# Side-chain swaps in a minibinder against LolA

The target was the cell envelope biogenesis protein LolA from Campylobacterales.

Target sequence: MRFFLAALFVSASLFAAPKDITSFNAKFIQTITDDNGKTIRYNGEIWASKPQNALWVYQKPIQKSVYVNGQKITVIEPAIEQVTLRTLENEIDFLAIVQKAKKVDNERYAATVKGQTYTVTFKNDVLASISYTDGFDNKVLIQFTAPVQNKPIDATRFKALIPADYDIIKG

Starting minibinder sequence: DIDPDEFLEAFGYLYLYKVIKKYKMKEISEETLEELAMEFLLKIKYEYGFPGVEYDQVMEIFERFAEELKDILKKE

Predicted complex (target, then binder):
Amino acid sequence: MRFFLAALFVSASLFAAPKDITSFNAKFIQTITDDNGKTIRYNGEIWASKPQNALWVYQKPIQKSVYVNGQKITVIEPAIEQVTLRTLENEIDFLAIVQKAKKVDNERYAATVKGQTYTVTFKNDVLASISYTDGFDNKVLIQFTAPVQNKPIDATRFKALIPADYDIIKG
Amino acid sequence: DIDPDEFLEAFGYLYLYKVIKKYKMKEISEETLEELAMEFLLKIKYEYGFPGVEYDQVMEIFERFAEELKDILKKE
């Protein structure tokens, strides 16, 4: 009887997704490398909360805010006074990708969503990085620091406030 | 209907000019120009759907534009 219970816990641990993450706030460094090896590094802060809300605030090299609300993406770029609006074919759910990730080895988890494979790492059960190759063959790595998991985030943070004098582009 | 090369040049010039003006840049280092070119490249690919644009194309255009904008930078 004791062996049966111990085996169940070990088996669940080996194949279980990480703990539920219902919200996430962190600083990030995002490195994008194109197919010729040219790189750019962004830094900023992310807020994400279920269901299907995320805000990425980029600070360097150029300030911009990327709101993800279900299928809608709003990019606000103060430097060029522009807002870009996109509607995706499918919803993007940053936290669901992380939660669907399954262990590959001691440090790495992987998830495949709509044919896109993401590698996810955790440090002490806290989301540490996400990496993937995008549809343009860019390699994307996002590293998180000072993470806060599961602290409630006010829903108004995810509401894009579009300045009236910005150009609106539908992409 | 629009020539992609003409669009890239016109929008690239406007982009670089607006960034320079917004951040009150007095000069542009090669390193900064490379960062802006990569940011613009990614914007063109991700937001405007021109997947065939290459970094070297953007960088050639930006180097020319930075030279053309030199006098504007010195006056401010």

Every structure and outcome here reflects how a prediction model saw the interface, and none was measured in a laboratory.

## The contact faces of helices 1 and 2

The first design combined A10L, M38K and Y46R, which together were predicted to strongly disfavor binding. In the starting binder, Met38 lay against the target's Asp34, Lys38 and Ile40. Tyr46, also on helix 2, rested on LolA's Phe136 and hydrogen-bonded to its Asp134 and Asn138, while Ala10 had no stable partner. The variant could not be placed reliably on the target, and the starting design remained the incumbent.

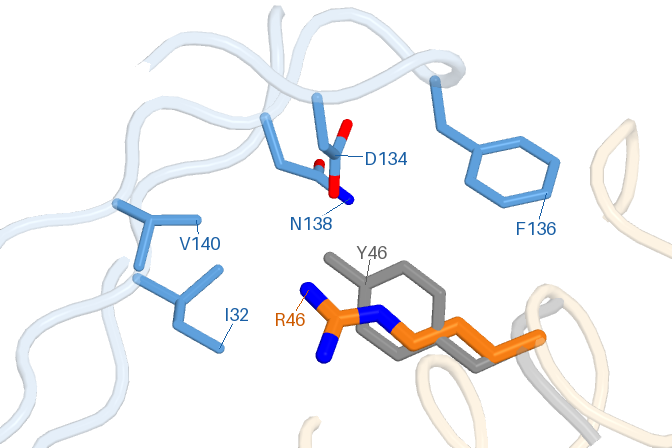
Y46R laid onto the earlier pose near target Asp134, Phe136 and Asn138, with the old side chain gray, the new one orange and target residues blue. The close-ups each come from a single predicted structure, whose polar contacts are dashed; only those that persist from model to model count as bonds in the text.

According to the model, K22M likely diminished binding greatly. Lys22, on binder helix 1, had touched the target's Ala79, and with methionine no dependable binding mode emerged. So modest a contact did not explain so large a loss.

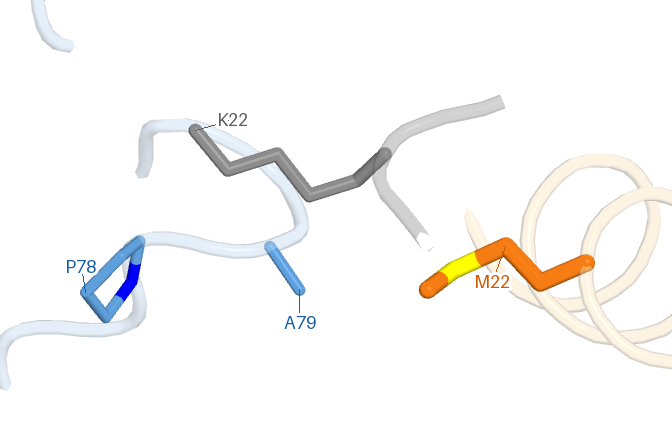
K22M superimposed on the earlier pose, beside target Pro78 and Ala79.

For the M38K variant, binding probably deteriorated sharply. Even alone, this swap left the binder's position unresolved. It put a positive charge where methionine had lain against the target's Lys38 and Ile40, so repulsion and lost nonpolar contact were plausible causes.

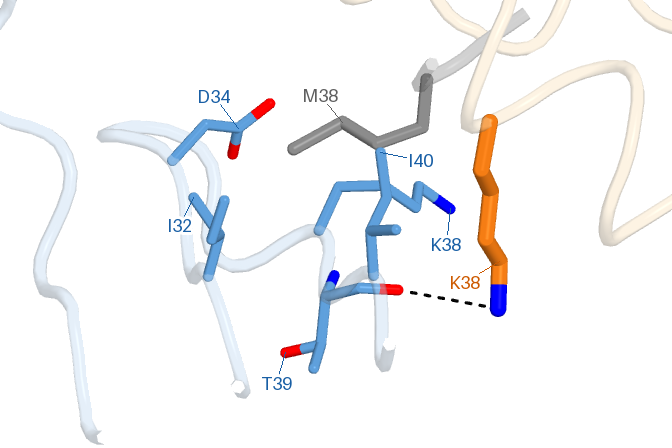
M38K with target Asp34, Lys38 and Ile40.

The K18Q change was predicted to hurt binding severely. The binder's Lys18 had leaned on target Ile80 and hydrogen-bonded to its backbone, whereas the glutamine variant gave no trustworthy complex. The starting design may have depended on that hold, although the uncertain structure could not confirm it.

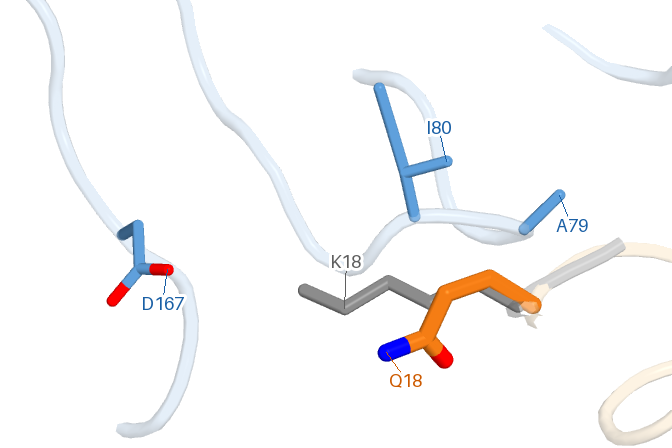
K18Q near target Ala79, Ile80 and Asp167.

K22F, within the binding region of helix 1, was predicted to favor binding. Where lysine had reached only target Ala79, the ring covered Pro78 as well. Elsewhere, binder Glu39 gained contact with target Ile62, and binder Tyr23 left Ala79. Since methionine had fared badly here, the benefit seemed to come from a flat aromatic surface more than from hydrophobicity alone. This design became the incumbent.

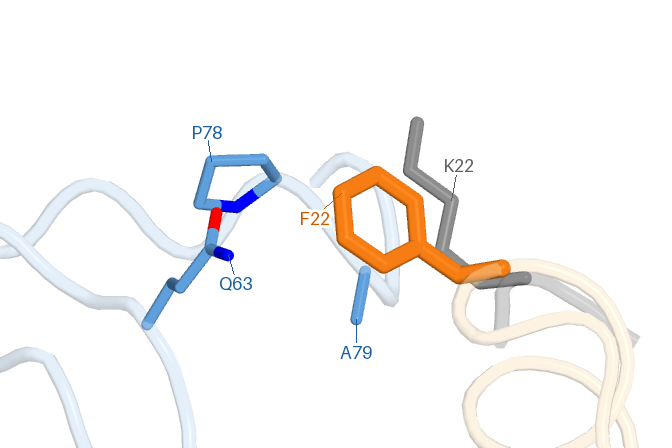
K22F beside target Gln63, Pro78 and Ala79.

## The end of helix 2 and its neighbors

The model indicated that K45L, Y48V and E54S together likely weakened binding greatly. In the incumbent, Lys45 had lain on target Phe136, Tyr48 had hydrogen-bonded to target Gln82 and touched Ile169, and Glu54 had sat near the like-charged target Asp35. No reliable arrangement was found for the variant. Valine could not supply tyrosine's hydroxyl, but that swap was not tested separately.

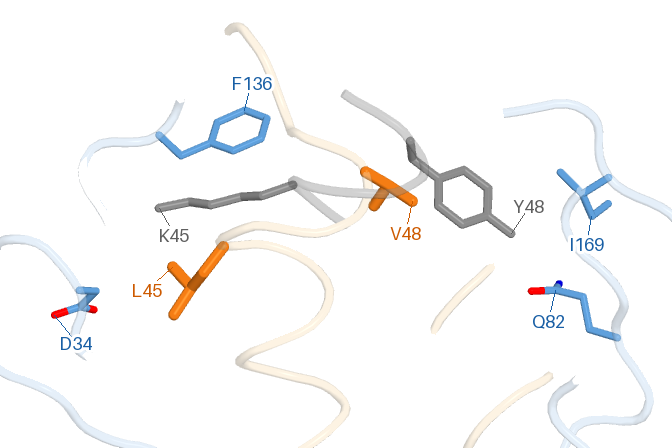
Y48V and K45L laid onto the earlier pose, with target Gln82, Phe136 and Ile169.

For the design carrying E47A and Y55H, predicted binding fell steeply. Binder Glu47 had hydrogen-bonded to target Thr84, despite lying close to the target's acidic Glu77, and Tyr55 on helix 3 had met target Lys38. The variant's placement was uncertain. Any relief of repulsion was apparently outweighed by disturbing one or both of these contacts.

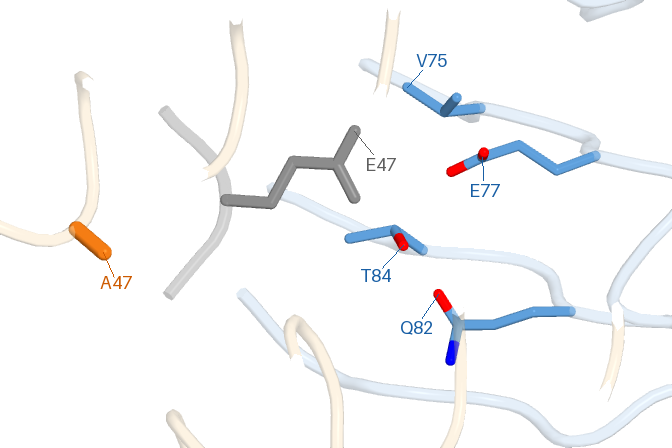
E47A superimposed on the earlier pose, near target Glu77, Gln82 and Thr84.

## The surface around target Ile62 and Ala79

The F22R change hurt modelled binding badly. Arginine still reached target Pro78 and Ala79, but helix 2 loosened: binder Lys45 left target Phe136, Tyr46 lost its backbone hydrogen bond to target Arg86, and Glu47 lost its bond to target Thr84. A flexible, charged chain thus seemed a poor substitute for the ring, even when it touched the same residues.

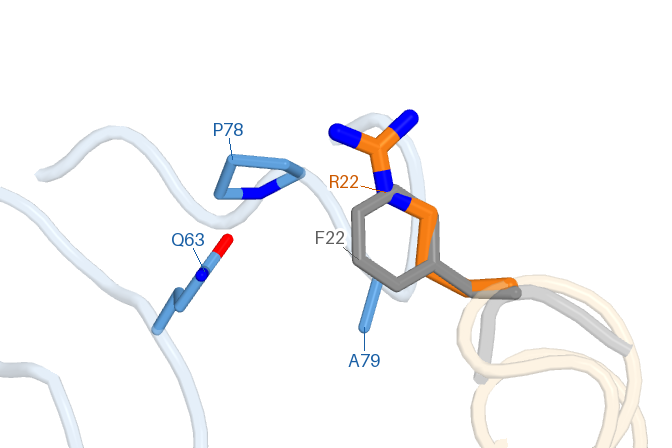
F22R with target Gln63, Pro78 and Ala79.

Y15F, on binder helix 1, had a neutral influence on predicted binding. Phenylalanine kept tyrosine's contact with target Ile80 and added Ile62. However, binder Val19 and Tyr23 withdrew from Ile62, and binder Lys18 lost its hydrogen bond to the Ile80 backbone. Gains and losses may have cancelled, and the swap was not kept.

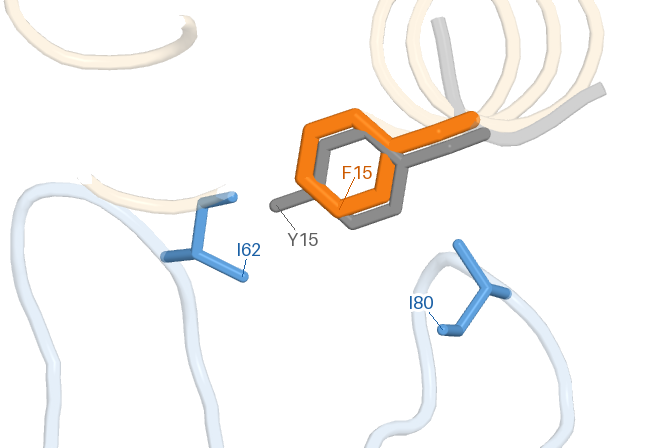
Y15F beside target Ile62 and Ile80.

Judging from the model, Y15V, Y23E and E39A likely diminished binding by a wide margin. Val15 still touched target Ile80. Glu23 hydrogen-bonded to target Gln63 but lacked tyrosine's packing against it and Ile62. Ala39 only grazed LolA, giving up glutamate's hydrogen bond to target Tyr42 and salt bridge to Lys64. The binder shifted and shed other helix 2 contacts, suggesting that the replaced side chains had collectively held it in register.

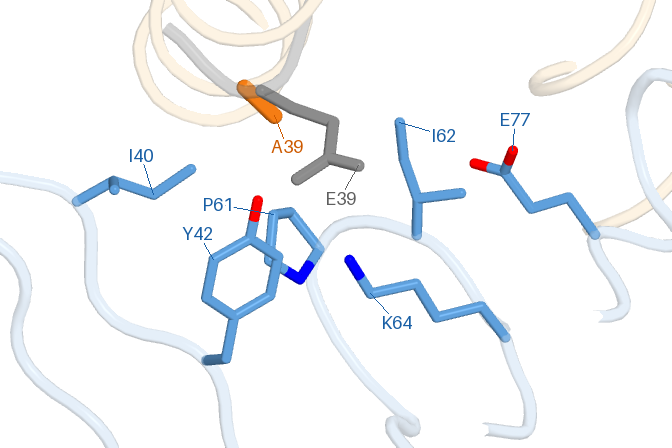
E39A among target Tyr42, Ile62, Lys64 and Glu77.

For the variant with E39D and I61V, computed binding improved. The shorter Asp39 kept the hydrogen bond to target Tyr42 and the contact with Ile62. It lost the salt bridge to target Lys64 but also drew away from Glu77, perhaps easing repulsion. Binder position 61 had no lasting target contact before or after, yet an effect through the fold could not be excluded. Both swaps passed into the new incumbent.

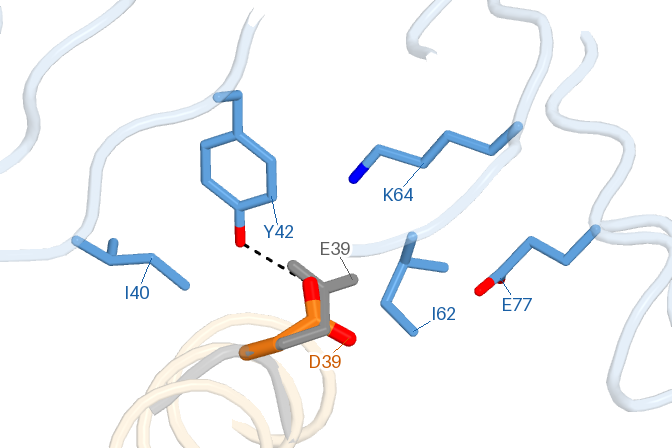
E39D with target Tyr42, Ile62, Lys64 and Glu77.

The combined K18Y, V19F and M38F change was predicted to hurt binding heavily. Each ring retained its predecessor's partners, with Phe19 adding target Ala79 and Phe38 adding target Thr39, while binder Leu36 lost target Ile62. The contacts did not readily explain the size of the decline, though the extra bulk may have spoiled the fit.

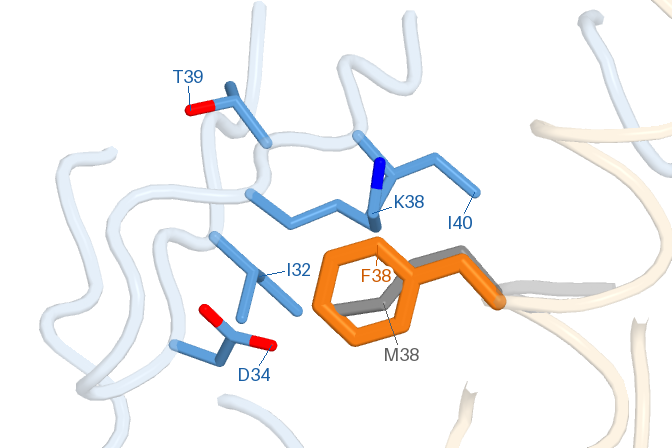
M38F against target Asp34, Lys38, Thr39 and Ile40.

K18A, F22Y and E54A together had little influence on predicted binding. Ala18 still touched target Ile80, and Tyr22 kept a ring over target Pro78 and Ala79 while hydrogen-bonding to Gln63. Ala54 gave up only a glancing contact with target Asn36. Binder Lys18 therefore looked dispensable in this setting, despite the earlier K18Q result. The incumbent was retained.

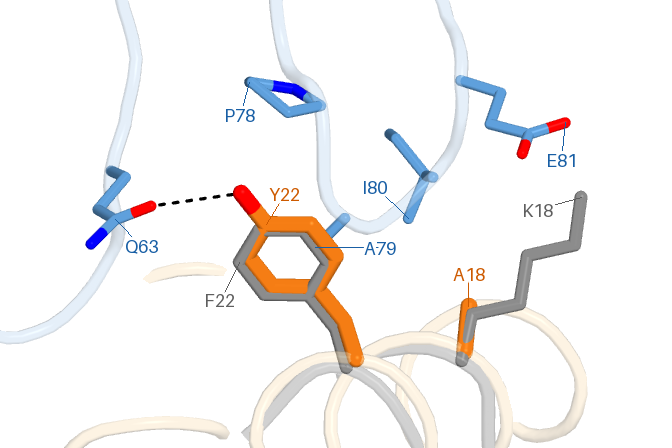
F22Y and K18A near target Gln63, Pro78, Ala79 and Ile80.

By the model's account, F22M with K45R likely reduced binding drastically. Met22 held only target Ala79, losing the ring's contacts with Gln63 and Pro78, whereas Arg45 stayed on target Phe136. Binder Val19 and Leu36 also parted from target Ile62. The result fitted a preference for an aromatic residue at position 22, although arginine may have contributed.

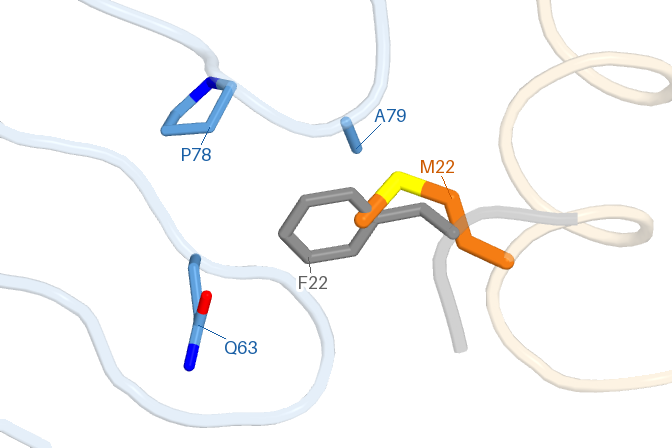
F22M beside target Gln63, Pro78 and Ala79.

## Along helix 2

For the M25I, L36F and I44A variant, binding was expected to improve. Phe36 took over leucine's contact with target Ile62, while binder positions 25 and 44 remained without steady partners. Binder Tyr48 now lay against target Gln82 and Pro51 against target Phe136, although Asp39 again approached target Glu77. The larger ring may have seated helix 2 better, or the other swaps may have adjusted the fold. All three entered the incumbent.

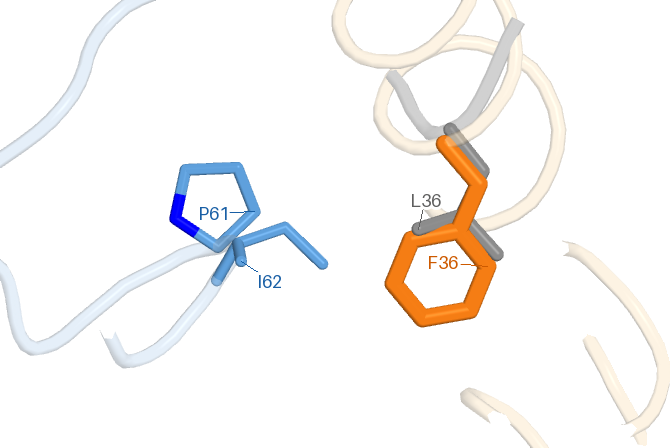
L36F next to target Pro61 and Ile62.

The K45L change was neutral for predicted binding and was not adopted. Leucine lay on target Phe136 as lysine had, suggesting that this contact relied on the hydrocarbon chain more than the charge. The earlier loss with K45L, Y48V and E54S thus more likely arose from the latter swaps, although the background had since changed.

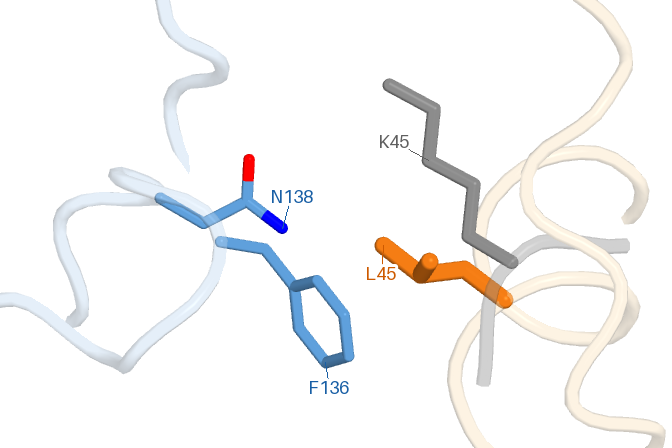
K45L with target Phe136 and Asn138.

L41F and L42F, within the binding region of helix 2, left modelled binding about the same. Leu41 had only brushed target Asp34, whereas Phe41 met Lys38. Phe42 kept target Ile32 and exchanged Tyr42 for Asp34, Lys38, Thr39 and Ile40. Binder Met38 and Asp39 each lost some packing, so the rings seemed to redistribute contact without benefit. Neither was carried forward.

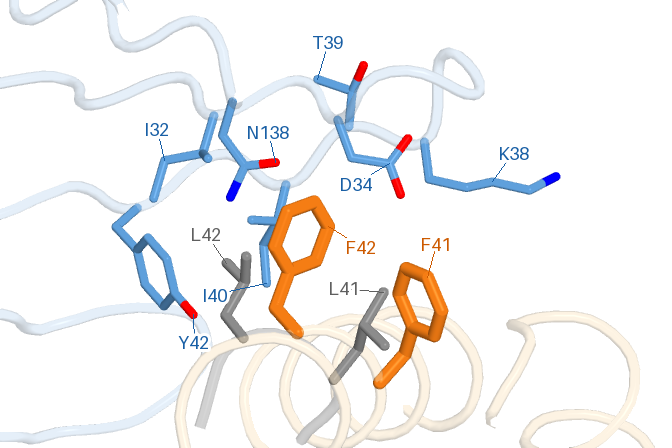
L42F and L41F among target Ile32, Asp34, Lys38, Ile40 and Tyr42.

The prediction suggested that Y23R, M38N and D39L likely diminished binding severely. Binder Tyr23 had lain against target Ile62, Gln63 and Ala79 and bonded to the Gln63 backbone. Met38 had covered the patch around target Ile40, and Asp39 had hydrogen-bonded to target Tyr42. Each swap altered the chemistry of an established contact, and with no credible complex to inspect, the loss could not be apportioned.

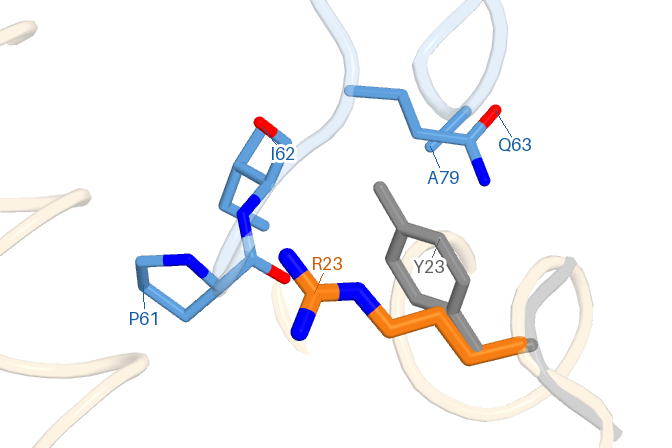
Y23R laid onto the earlier pose, near target Ile62, Gln63 and Ala79.

## The interface as a whole

The best design overall carried K22F, M25I, L36F, E39D, I44A and I61V. It was predicted to bind far better than the starting design, and its interface was modelled with confidence.

Its sequence: DIDPDEFLEAFGYLYLYKVIKFYKIKEISEETLEEFAMDFLLKAKYEYGFPGVEYDQVMEVFERFAEELKDILKKE

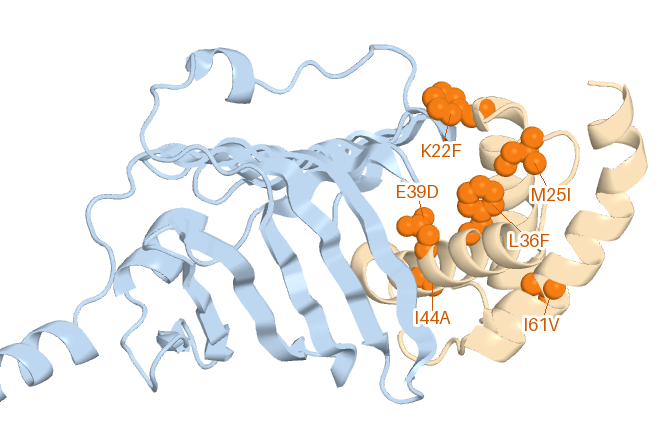
The whole final complex, with the target pale blue, the binder pale orange and side chains that differ from the start as orange spheres.

On binder helix 1, the predictions favored an aromatic ring at position 22, over target Pro78 and Ala79. Phenylalanine there was the only gain traced to a single swap. Tyrosine was tolerated alongside other swaps, whereas designs with methionine or arginine fared much worse. Nearby, the favored design set binder Tyr23 and Phe36 against target Ile62, though neither was tested alone.

On helix 2, the predictions favored methionine at position 38, against target Lys38 and Ile40, and an acidic residue at 39, aspartate in the best design, able to hydrogen-bond to target Tyr42. Binder position 42 accepted leucine or phenylalanine beside target Ile32, and position 45 accepted lysine or leucine on target Phe136. Every improved design retained binder Tyr46, which hydrogen-bonded to target Asp134 and Asn138, along with Glu47 and Tyr48, which in the best design bonded to target Thr84 and Gln82. The case for preserving these polar groups rested on combined swaps.

The predictions argued against lysine at binder position 38 and, in the starting background, glutamine at 18. Less directly, they argued against removing the carboxylate at 39 or placing rings at 18, 19 and 38 together. Touching more of LolA did not by itself improve predicted binding, which appeared to depend on well-placed nonpolar surfaces and on keeping the side-chain hydrogen bonds of helix 2.